How a Nanobody Meets a Mixed Surface on a Vibrio Acyltransferase

How does a small binder hold a surface that is oily, polar and charged within a few steps? The target is an acyltransferase from the Vibrio harveyi group, and the chain shown may be one domain of it. Its site offers small residues (Ser48, Ser50, Ser68, Gly66, Gly70), a greasy patch around Ile103, acids at Glu101 and Asp124, and a base at Lys121. Each asks for a different partner.

Everything here, structures and outcomes alike, is computed; nothing has been measured in a laboratory.

Target sequence: MVKKINLSRFIVKLINKIILSYQNLKLTGDDPVSIYGAFDLVKGEKFSYSNGLSINHNVYINASGGVSLGENVSLSAHCQIISTGLVFKDKKLMNDHYQEEIIIGNNVQIGAGAIVLPGVKICDNVIVAAGAVVSRSIVEPGIYIGVPCRKAS

The binder is a nanobody, numbered sequentially along the chain shown.

Starting binder sequence: EVQLVESGGGLVQAGGSLRLSCAASGRSIVLYDMGWFRQAPGKERTFVARIEGSGGNTYYADSVKGRFTISRDNAKNTVYLQMNSLKPEDTAIYYCAALDRLRDSPEYQYWGQGTQVTVSS

This is the structural model for those sequences.
């Protein structure tokens, strides 16, 4: 039986390989990263990470205020790590930005579509559930759900 | 928690150079601001240099500016202190220290055992 080459399948695989290779160029560290799809990184020079990082499709990382990730951090699809925002003062949206560092410890999963807000610190051994909004630092290991997120169980 | 082990100390002539290493284990130094301190015989321990975890900003005591360079290699989990143009006044035990950025405390919580640097005339 003669095996046929599927040119459409070959072209798609080549494009995906190029896309994934390009994503790795956004990162300046030496540790290997598991990259599963295209992601966005703003101010990558202020982004630090460690061994075992995985980044899924459509992750957004704004490191303008600094973002530091410990070991074995998993960033699930469409999650957002946002270290900056616009100032709101005296009932007015200002044209000024504030920037606050985000620090995430070891063995943390940021669930699909979850959002980590400026200034949040997350301790080791935490799961942030899909779609959760982390607006305050997490100081105890566990599973956090909801908007704003809270410890489940 | 993080454990710190300094190395690279020794005896050197004035005007010479040494490179100190601080090997960290247990946690990634990405999560810490790292620093070097020194203690001369009969004196209090004093600040030498600090490198922040994000952004890589460095800070130096006035007595070492221009002569010492702190750096970090996150992949090797190691912090370095390059000491050039050494003077007899630099003779001290040099300590590596880590400030846990996840804690709400300004004080360095983790310390190495120290490495002796002796600068002879």
């Amino acid at each position: 039986m003669v095996k046929k080459i599927n040119l459409s399948r070959f072209i798609v695989k080549l494009i995906n390989k190029i896309i994934l290779s390009y994503q790795n160029l956004k990162l300046t560290g030496d540790d290997p990263v598991s990259i599963y799809g295209a992601f966005d990184l703003v101010k990558g020079e202020k982004f630090s990470y460690s061994n075992g990082l995985s980044i899924n499709h459509n992750v957004y990382i704004n490191a303008s205020g600094g973002v530091s990730l410990g070991e074995n951090v998993s960033l699930s699809a469409h999650c957002q790590i946002i270290s900056t925002g616009l100032v709101f003062k005296d009932k007015k949206l200002m044209n000024d930005h504030y920037q606050e560092e985000i620090i995430i410890g070891n063995n943390v999963q940021i669930g699909a579509g979850a959002i980590v807000l400026p200034g949040v610190k997350i301790c080791d051994n935490v799961i942030v559930a899909a779609g959760a909004v982390v607006s305050r630092s997490i100081v105890e290991p566990g599973i956090y759900i909801g908007v704003p997120c809270r410890k489940a169980s | 928690e993080v454990q710190l082990v300094e190395s690279g100390g020794g005896l050197v002539q004035a005007g010479g150079s040494l490179r100190l290493s601080c090997a960290a284990s247990g946690r990634s130094i990405v999560l810490y601001d790292m620093g070097w301190f020194r203690q001369a015989p009969g004196k209090e321990r004093t600040f030498v240099a600090r490198i922040e975890g994000s952004g890589g900003n460095t800070y130096y005591a006035d007595s070492v500016k221009g002569r010492f360079t702190i750096s970090r290699d996150n992949a090797k989990n190691t912090v370095y202190l390059q000491m050039n143009s050494l003077k007899p006044e630099d003779t001290a035990i040099y300590y590596c220290a880590a400030l846990d950025r996840l804690r709400d405390s300004p004080e360095y919580q983790y310390w190495g055992q120290g490495t002796q640097v002796t600068v002879s005339s």

In the starting model, binder Arg27 pairs with target Asp124, and binder Arg101 pairs with target Glu101. Binder Val30, Leu31 and Leu102 supply apolar contacts, while Ser28 hydrogen-bonds to target Ser50. This design is the first current lead.

1. Problem: Gly53, in CDR2, has no side chain and only grazes the target's Ser48 and Ser68. What does an acidic side chain do here, in the change G53D? Solution: The variant is expected to reduce affinity severely, so the starting design remains the current lead. The model finds no placement of Asp53 that it trusts. A likely reason is that the site has little use for added bulk and negative charge where glycine sat.

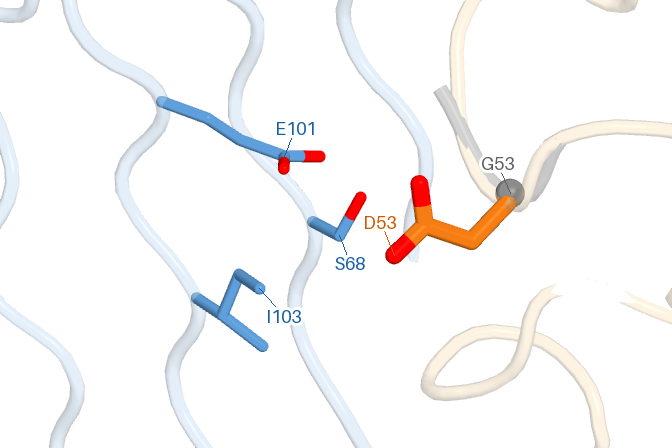
Close-up of G53D laid onto the earlier design's pose, with the old side chain gray, the new one orange, and the target's Ser68, Glu101 and Ile103 blue. Only one of the repeated predictions is pictured each time, with dashes for its possible hydrogen bonds; the text follows the consensus of the predictions, so the two can differ.

2. Problem: Ser28, in CDR1, hydrogen-bonds to the target's Ser50. Can a long, positively charged side chain take its place, as in S28R? Solution: The change is predicted to be harmless, about level with the current lead, and is not carried forward. Arg28 gives up the bond to Ser50, forms a salt bridge with the target's Asp31 and lies against its Glu71. Perhaps the new charge pairing roughly repays the lost hydrogen bond.

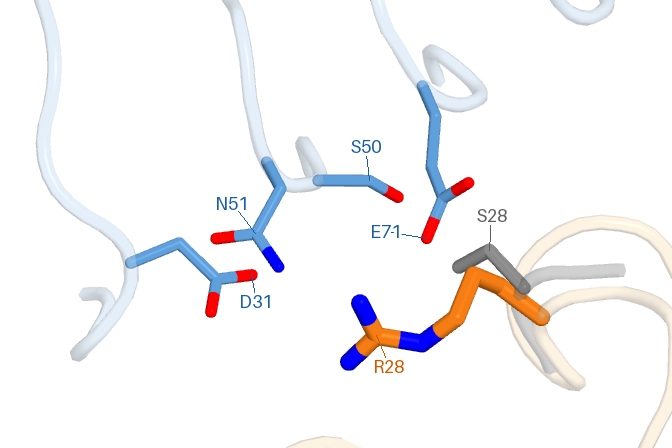
Close-up of S28R, with the target's Asp31, Ser50, Asn51 and Glu71.

3. Problem: Val30, in CDR1, rests on the target's Ser48 and Ser68, and Gly53 lightly touches the same two serines. What follows if both become acids, V30D with G53D? Solution: This variant is expected to reduce affinity severely, and the lead is unchanged. Neither aspartate gets a dependable position in the model. G53D was already harmful alone, so the share owed to V30D stays unknown, though a charged group is probably a poor substitute for valine's apolar contact.

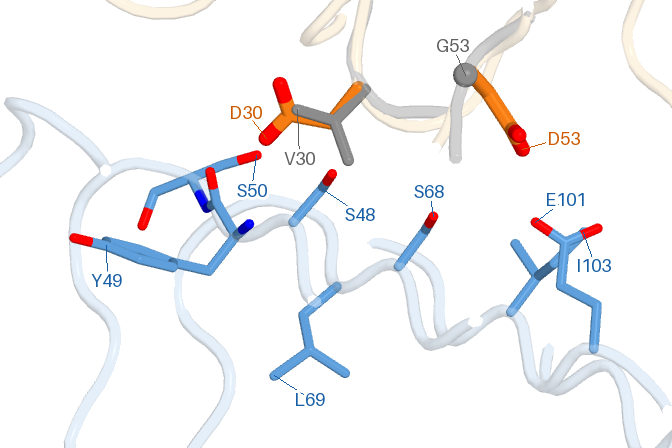
Close-up of V30D and G53D laid onto the earlier design's pose, with the target's Ser48, Tyr49, Ser50, Ser68, Leu69, Glu101 and Ile103.

4. Problem: Three binder residues change together: R27K, V30R and L102F. Arg27 forms a salt bridge with the target's Asp124, Val30 covers Ser48 and Ser68, and Leu102, in CDR3, sits against Ile103 and Lys121. How does the interface respond to the set? Solution: The combination is predicted to be strongly harmful, and the current lead stands. The model cannot place any of the three new side chains with confidence. Lys27 keeps its positive charge, Arg30 swaps an apolar group for a charged one, and Phe102 is larger than leucine, but nothing here separates their effects.

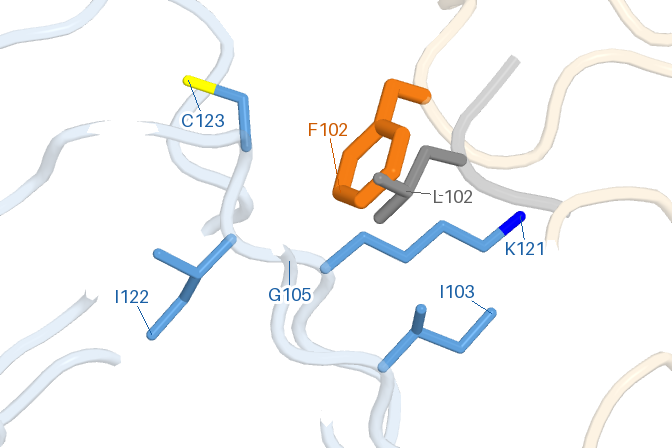
Close-up of L102F, with the target's Ile103, Gly105, Lys121, Ile122 and Cys123.

5. Problem: Leu102 of the binder makes apolar contact with the target's Ile103 and the chain of its Lys121. Does a much larger aromatic group serve as well, in L102W? Solution: It is expected to reduce affinity severely, so leucine is retained in the lead. Trp102 has no reliable modelled position. Since tryptophan is also largely apolar, size is the likelier trouble: the space that holds leucine may not admit the wider ring system.

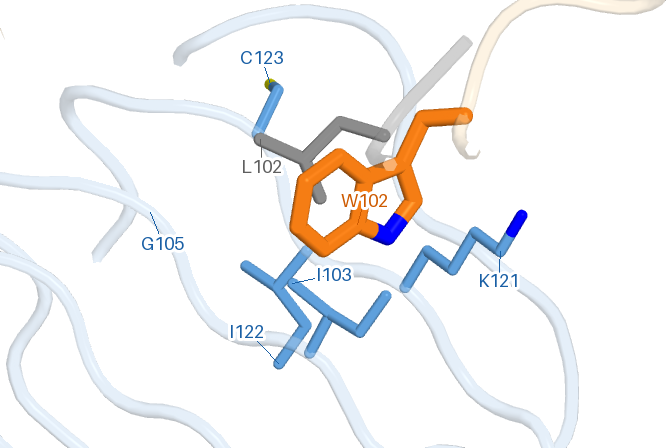
Close-up of L102W laid onto the earlier design's pose, with the target's Ile103, Gly105, Lys121, Ile122 and Cys123.

6. Problem: R27G and R101N remove two positive charges from the binder. Arg27 pairs with the target's Asp124. Arg101, in CDR3, pairs with Glu101, hydrogen-bonds to Ser68, lies on Ile103, and bonds to Lys121 through its own backbone. How much does the complex rely on these arginines? Solution: Their joint loss is predicted to be severely harmful, and the current lead does not move. The model is unsure where either replacement goes. Neither glycine nor asparagine can form a salt bridge, which plausibly leaves the target's acids unpaired, but the two losses cannot be told apart.

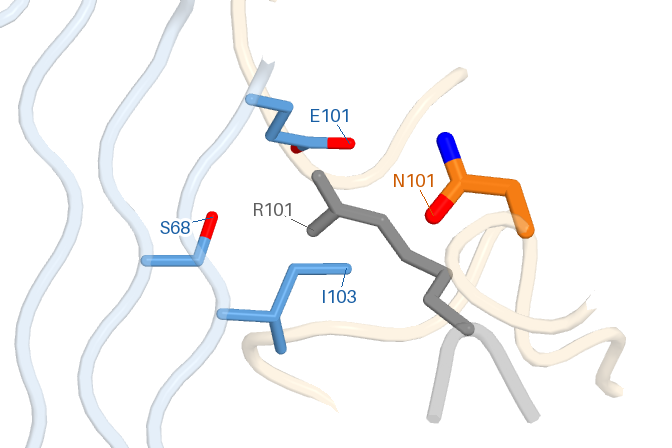
Close-up of R101N laid onto the earlier design's pose, with the target's Ser68, Glu101 and Ile103.

7. Problem: V30I, L31F and G53S all add size. Val30 covers the target's Ser48 and Ser68, Leu31 sits on Gly70 and Gly105, and Gly53 scarcely meets the two serines. Is there room for all three? Solution: Together they are expected to reduce affinity severely, and none enters the lead. No trustworthy position emerges for Ile30, Phe31 or Ser53. Crowding is possible, but the contacts do not show which change is responsible.

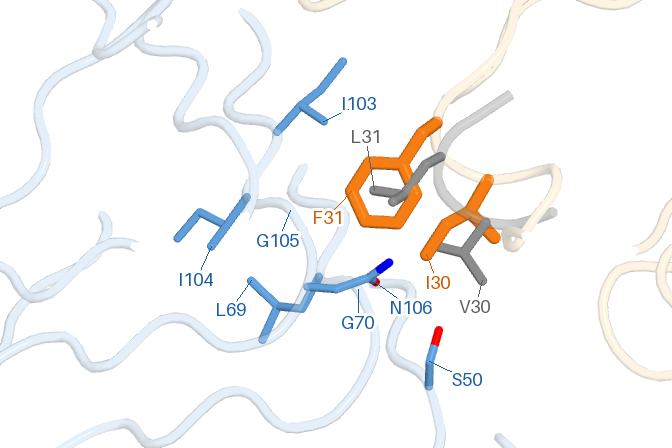
Close-up of L31F and V30I, with the target's Ser50, Leu69, Gly70, Ile103, Ile104, Gly105 and Asn106.

8. Problem: S28Y replaces the serine that hydrogen-bonds to the target's Ser50, while R101K trades one base for another where Arg101 meets Glu101, Ser68, Ile103 and Lys121. What do a new ring and a kept charge achieve together? Solution: The pair is expected to reduce affinity, though less drastically than the severe cases, and the lead stays put. Tyr28 lies over the target's Ser50, Asn51 and Glu71 without the old hydrogen bond. Lys101 keeps the salt bridge, the Ile103 contact and the backbone bond to Lys121, but loses the bond to Ser68. Nearby, binder Val30 slips off Ser68 and Asp33 comes close to Glu101, an unfavorable pairing of like charges. The cost cannot be assigned to either change.

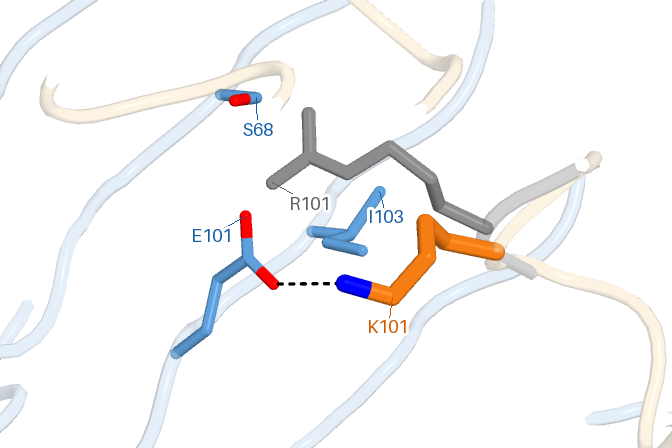
Close-up of R101K, with the target's Ser68, Glu101 and Ile103.

9. Problem: Leu31, in CDR1, makes apolar contact with the target's Gly70 and Gly105. Would a polar ring do the same work, in L31H? Solution: The change is predicted to be severely harmful, and Leu31 remains in the lead. His31 has no confident place in the model. Histidine is more polar than leucine, so it probably gains less from burial on this surface.

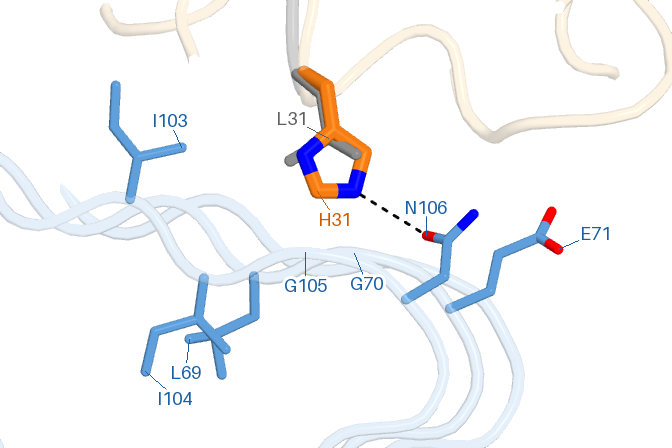
Close-up of L31H, with the target's Leu69, Gly70, Glu71, Ile103, Ile104, Gly105 and Asn106.

10. Problem: Arg101 of the binder joins a salt bridge to Glu101, a hydrogen bond to Ser68, contact with Ile103 and a backbone bond to Lys121. Can a histidine cover that list, in R101H? Solution: It is expected to reduce affinity severely, so the current lead keeps its arginine. His101 is not placed dependably. Histidine is shorter than arginine and mostly uncharged at neutral pH, which likely makes it a weak partner for the target's glutamate.

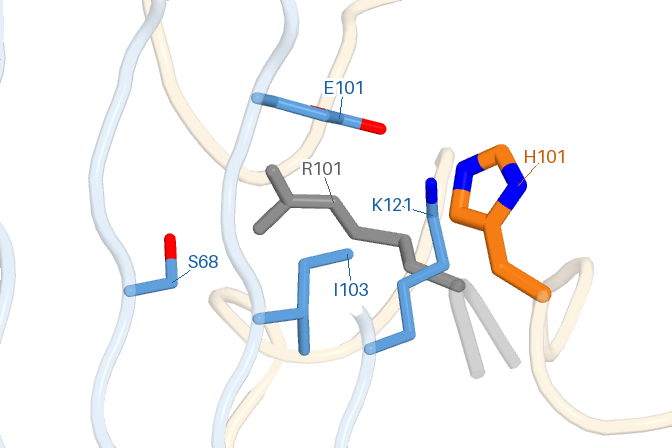
Close-up of R101H, with the target's Ser68, Glu101, Ile103 and Lys121.

11. Problem: S28T adds a methyl group where Ser28 bonds to the target's Ser50, and R101K again replaces the arginine that meets Glu101, Ser68, Ile103 and Lys121. What happens when these two meet? Solution: The pair is expected to enhance affinity, and this variant becomes the current lead. Thr28 keeps the hydrogen bond to Ser50 and adds contact with it. Lys101 holds its salt bridge to Glu101, its contact with Ile103 and its backbone bond to Lys121, without the bond to Ser68. Binder Ser54 also settles on Gly66. Beside the same Lys101, threonine is predicted to do better than tyrosine did, perhaps because it stays small and keeps its hydrogen bond.

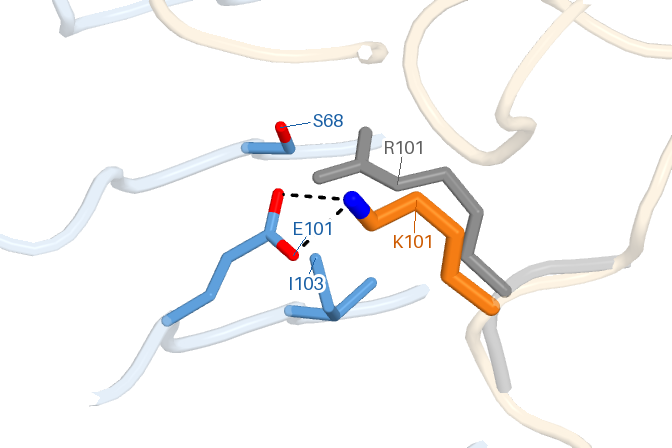
Close-up of R101K, with the target's Ser68, Glu101 and Ile103.

12. Problem: S54A, G55A and R103K alter CDR2 and CDR3. Ser54 touches the target's Gly66 and Val67, hydrogen-bonds to Glu101, and bonds to Ser68 through its backbone. Gly55 skims Glu45, Lys46 and Ser48, and Arg103 skims Lys121. What does this trimmed, less polar set do? Solution: It is predicted to be helpful, and all three changes join the lead. Ala54 loses the side-chain bond to Glu101 but stays against it and Gly66, with its backbone bond to Ser68 intact. Ala55 lightly meets Lys46, Gly65 and Gly66, while Lys103 has no lasting contact. Binder Val30 and Gly53 gain backbone bonds to Ser68, though Lys101 now sits near the like-charged Lys121. The extra backbone bonds may help, but no single change can claim the gain.

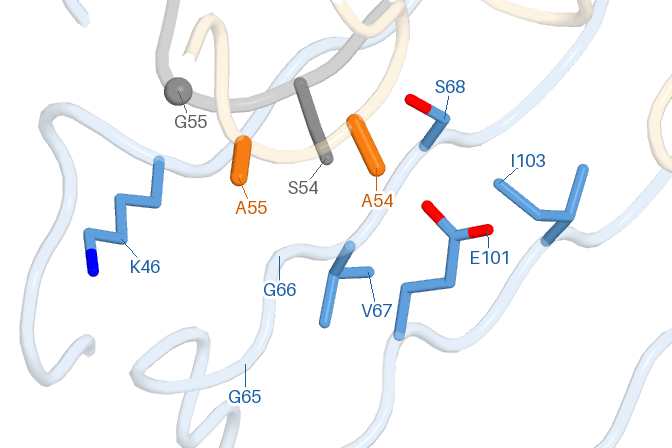
Close-up of S54A and G55A, with the target's Lys46, Gly65, Gly66, Val67, Ser68, Glu101 and Ile103.

13. Problem: Val30 now rests on the target's Ser48 and Ser68 and bonds to Ser68 through its backbone. What does one more carbon bring, in V30I alone? Solution: The change is expected to enhance affinity, and Ile30 enters the current lead. It keeps the earlier contacts and reaches Tyr49. Binder Leu31 and Ala54 shift onto Ile103, which offsets some losses: Thr28's bond to Ser50, Leu31's contact with Gly105 and Ala54's backbone bond to Ser68. Binder Glu52 also nears the target's Glu101. The likely benefit is broader apolar contact.

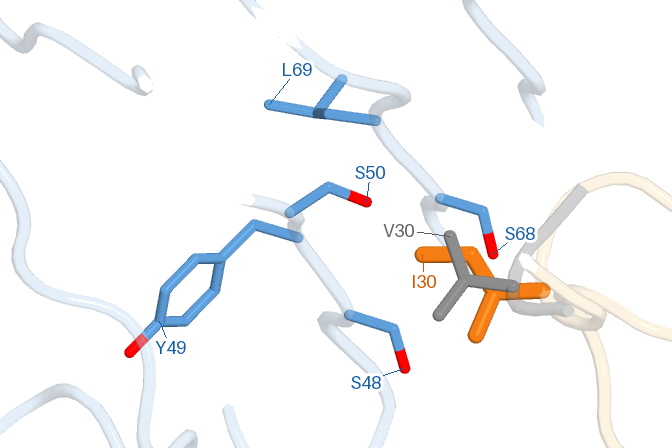
Close-up of V30I, with the target's Ser48, Tyr49, Ser50, Ser68 and Leu69.

14. Problem: I30V, A55M and K101R arrive together. Ile30 covers Ser48, Tyr49 and Ser68 and bonds to Ser68 by its backbone; Ala55 makes a backbone bond to Glu101; Lys101 pairs with Glu101 and touches Ile103. Where does the balance fall? Solution: The variant is expected to reduce affinity, and the lead is kept. Val30 loses Tyr49 and the backbone bond, and Met55 rests on Lys46 instead of bonding to Glu101. Arg101 regains bonds to Ser68 and Lys121, and Thr28 regains Ser50. Those gains evidently do not compensate; the smaller residue 30 may contribute, but the three effects remain mixed.

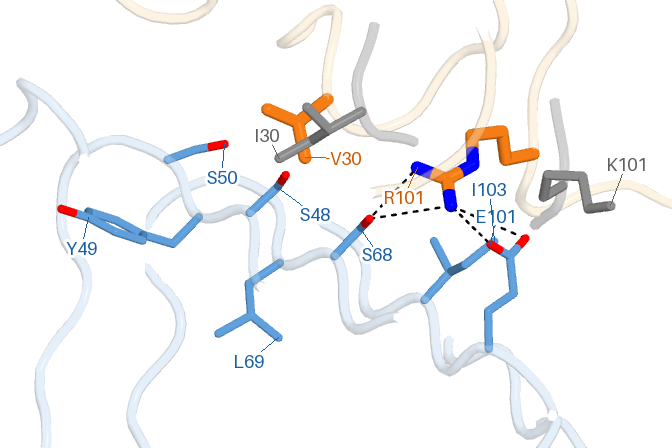
Close-up of I30V and K101R, with the target's Ser48, Tyr49, Ser50, Ser68, Leu69, Glu101 and Ile103.

15. Problem: G53N puts a polar side chain where glycine lightly meets the target's Ser68, and L102Y puts a phenol where leucine touches Ile103, Lys121 and Cys123. Can the interface take both? Solution: The pair is predicted to be severely harmful, and the current lead is untouched. Neither Asn53 nor Tyr102 is modelled with confidence. Both are larger than what they replace, so lack of room is a reasonable guess, with the blame undivided.

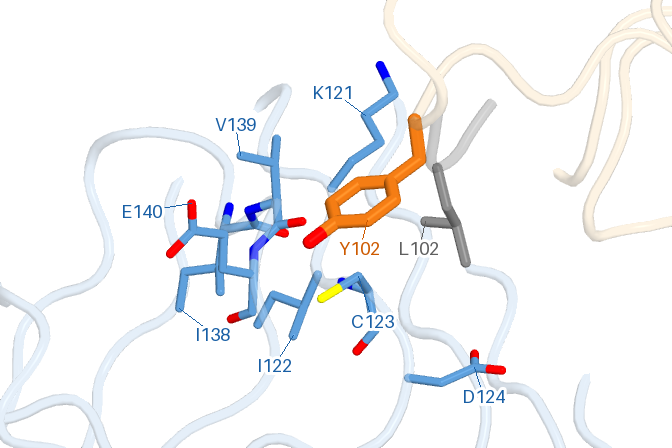
Close-up of L102Y laid onto the earlier design's pose, with the target's Lys121, Ile122, Cys123, Asp124, Ile138, Val139 and Glu140.

16. Problem: I30V and A55M return, this time with Lys101 left alone. Ile30 still covers Ser48, Tyr49 and Ser68, with its backbone bond to Ser68, and Ala55 still bonds to Glu101 by its backbone. What do these two do without the arginine? Solution: They are expected to reduce affinity, and the lead stays as it is. Val30 again loses Tyr49 and the backbone bond, while Met55 lies on Lys46, Gly65 and Gly66. Thr28 regains Ser50, but Leu31 leaves Ile103. Reverting Ile30 undoes a change that helped alone, which likely explains part of the drop; Met55's share is open.

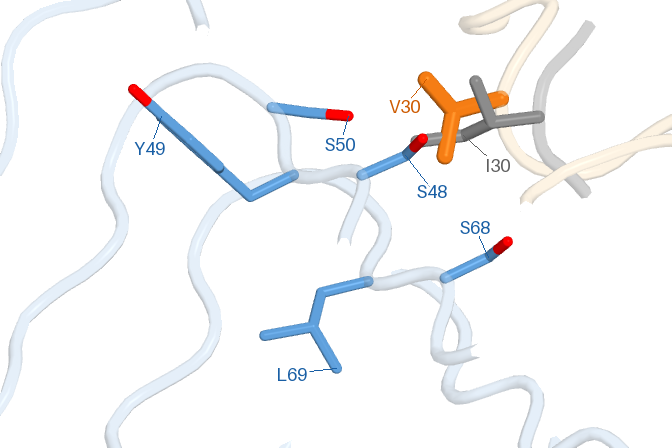
Close-up of I30V, with the target's Ser48, Tyr49, Ser50, Ser68 and Leu69.

The best design overall is therefore the lead set in the thirteenth variant, carrying S28T, V30I, S54A, G55A, R101K and R103K. It is predicted to rank far better than the start, with moderate confidence in its modelled interface.

Final binder sequence: EVQLVESGGGLVQAGGSLRLSCAASGRTIILYDMGWFRQAPGKERTFVARIEGAAGNTYYADSVKGRFTISRDNAKNTVYLQMNSLKPEDTAIYYCAALDKLKDSPEYQYWGQGTQVTVSS

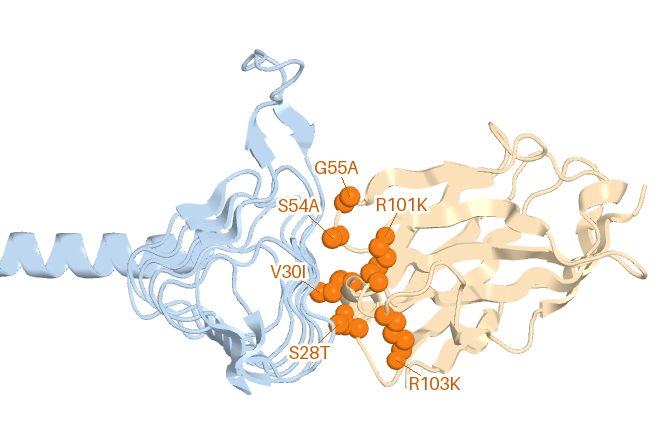
The whole final complex, with the target pale blue, the binder pale orange, and the side chains that differ from the start shown as orange spheres.

What does this target want from a binder? The predictions favor a compact apolar core with basic residues beside it. At binder position 30, isoleucine is favored over valine in the later design, though it failed within a triple change in the original one. Leucine is favored at 31 and 102: histidine at 31 and tryptophan at 102 are each harmful alone, and the other aromatics tried there failed only in company.

Position 101 wants a long, positively charged side chain to meet the target's Glu101. Lysine sits in the best design, but it was never compared with arginine in isolation. Arginine at 27 pairs with Asp124 throughout, though its replacements were tested only in combinations.

Position 28 tolerates variety, with small, hydroxyl-bearing threonine in the best design. Glycine is the safest choice at 53, where aspartate is harmful alone. Alanines at 54 and 55 belong to a helpful set, while methionine at 55 appeared only in weaker variants. Lysine at 103 came with that same set and makes no steady contact. The chief things to avoid are acids at 53, oversized rings at 102, and the loss of positive charge at 101. Binder Asp33 and Glu52, both close to the target's Glu101, remain an untested weakness.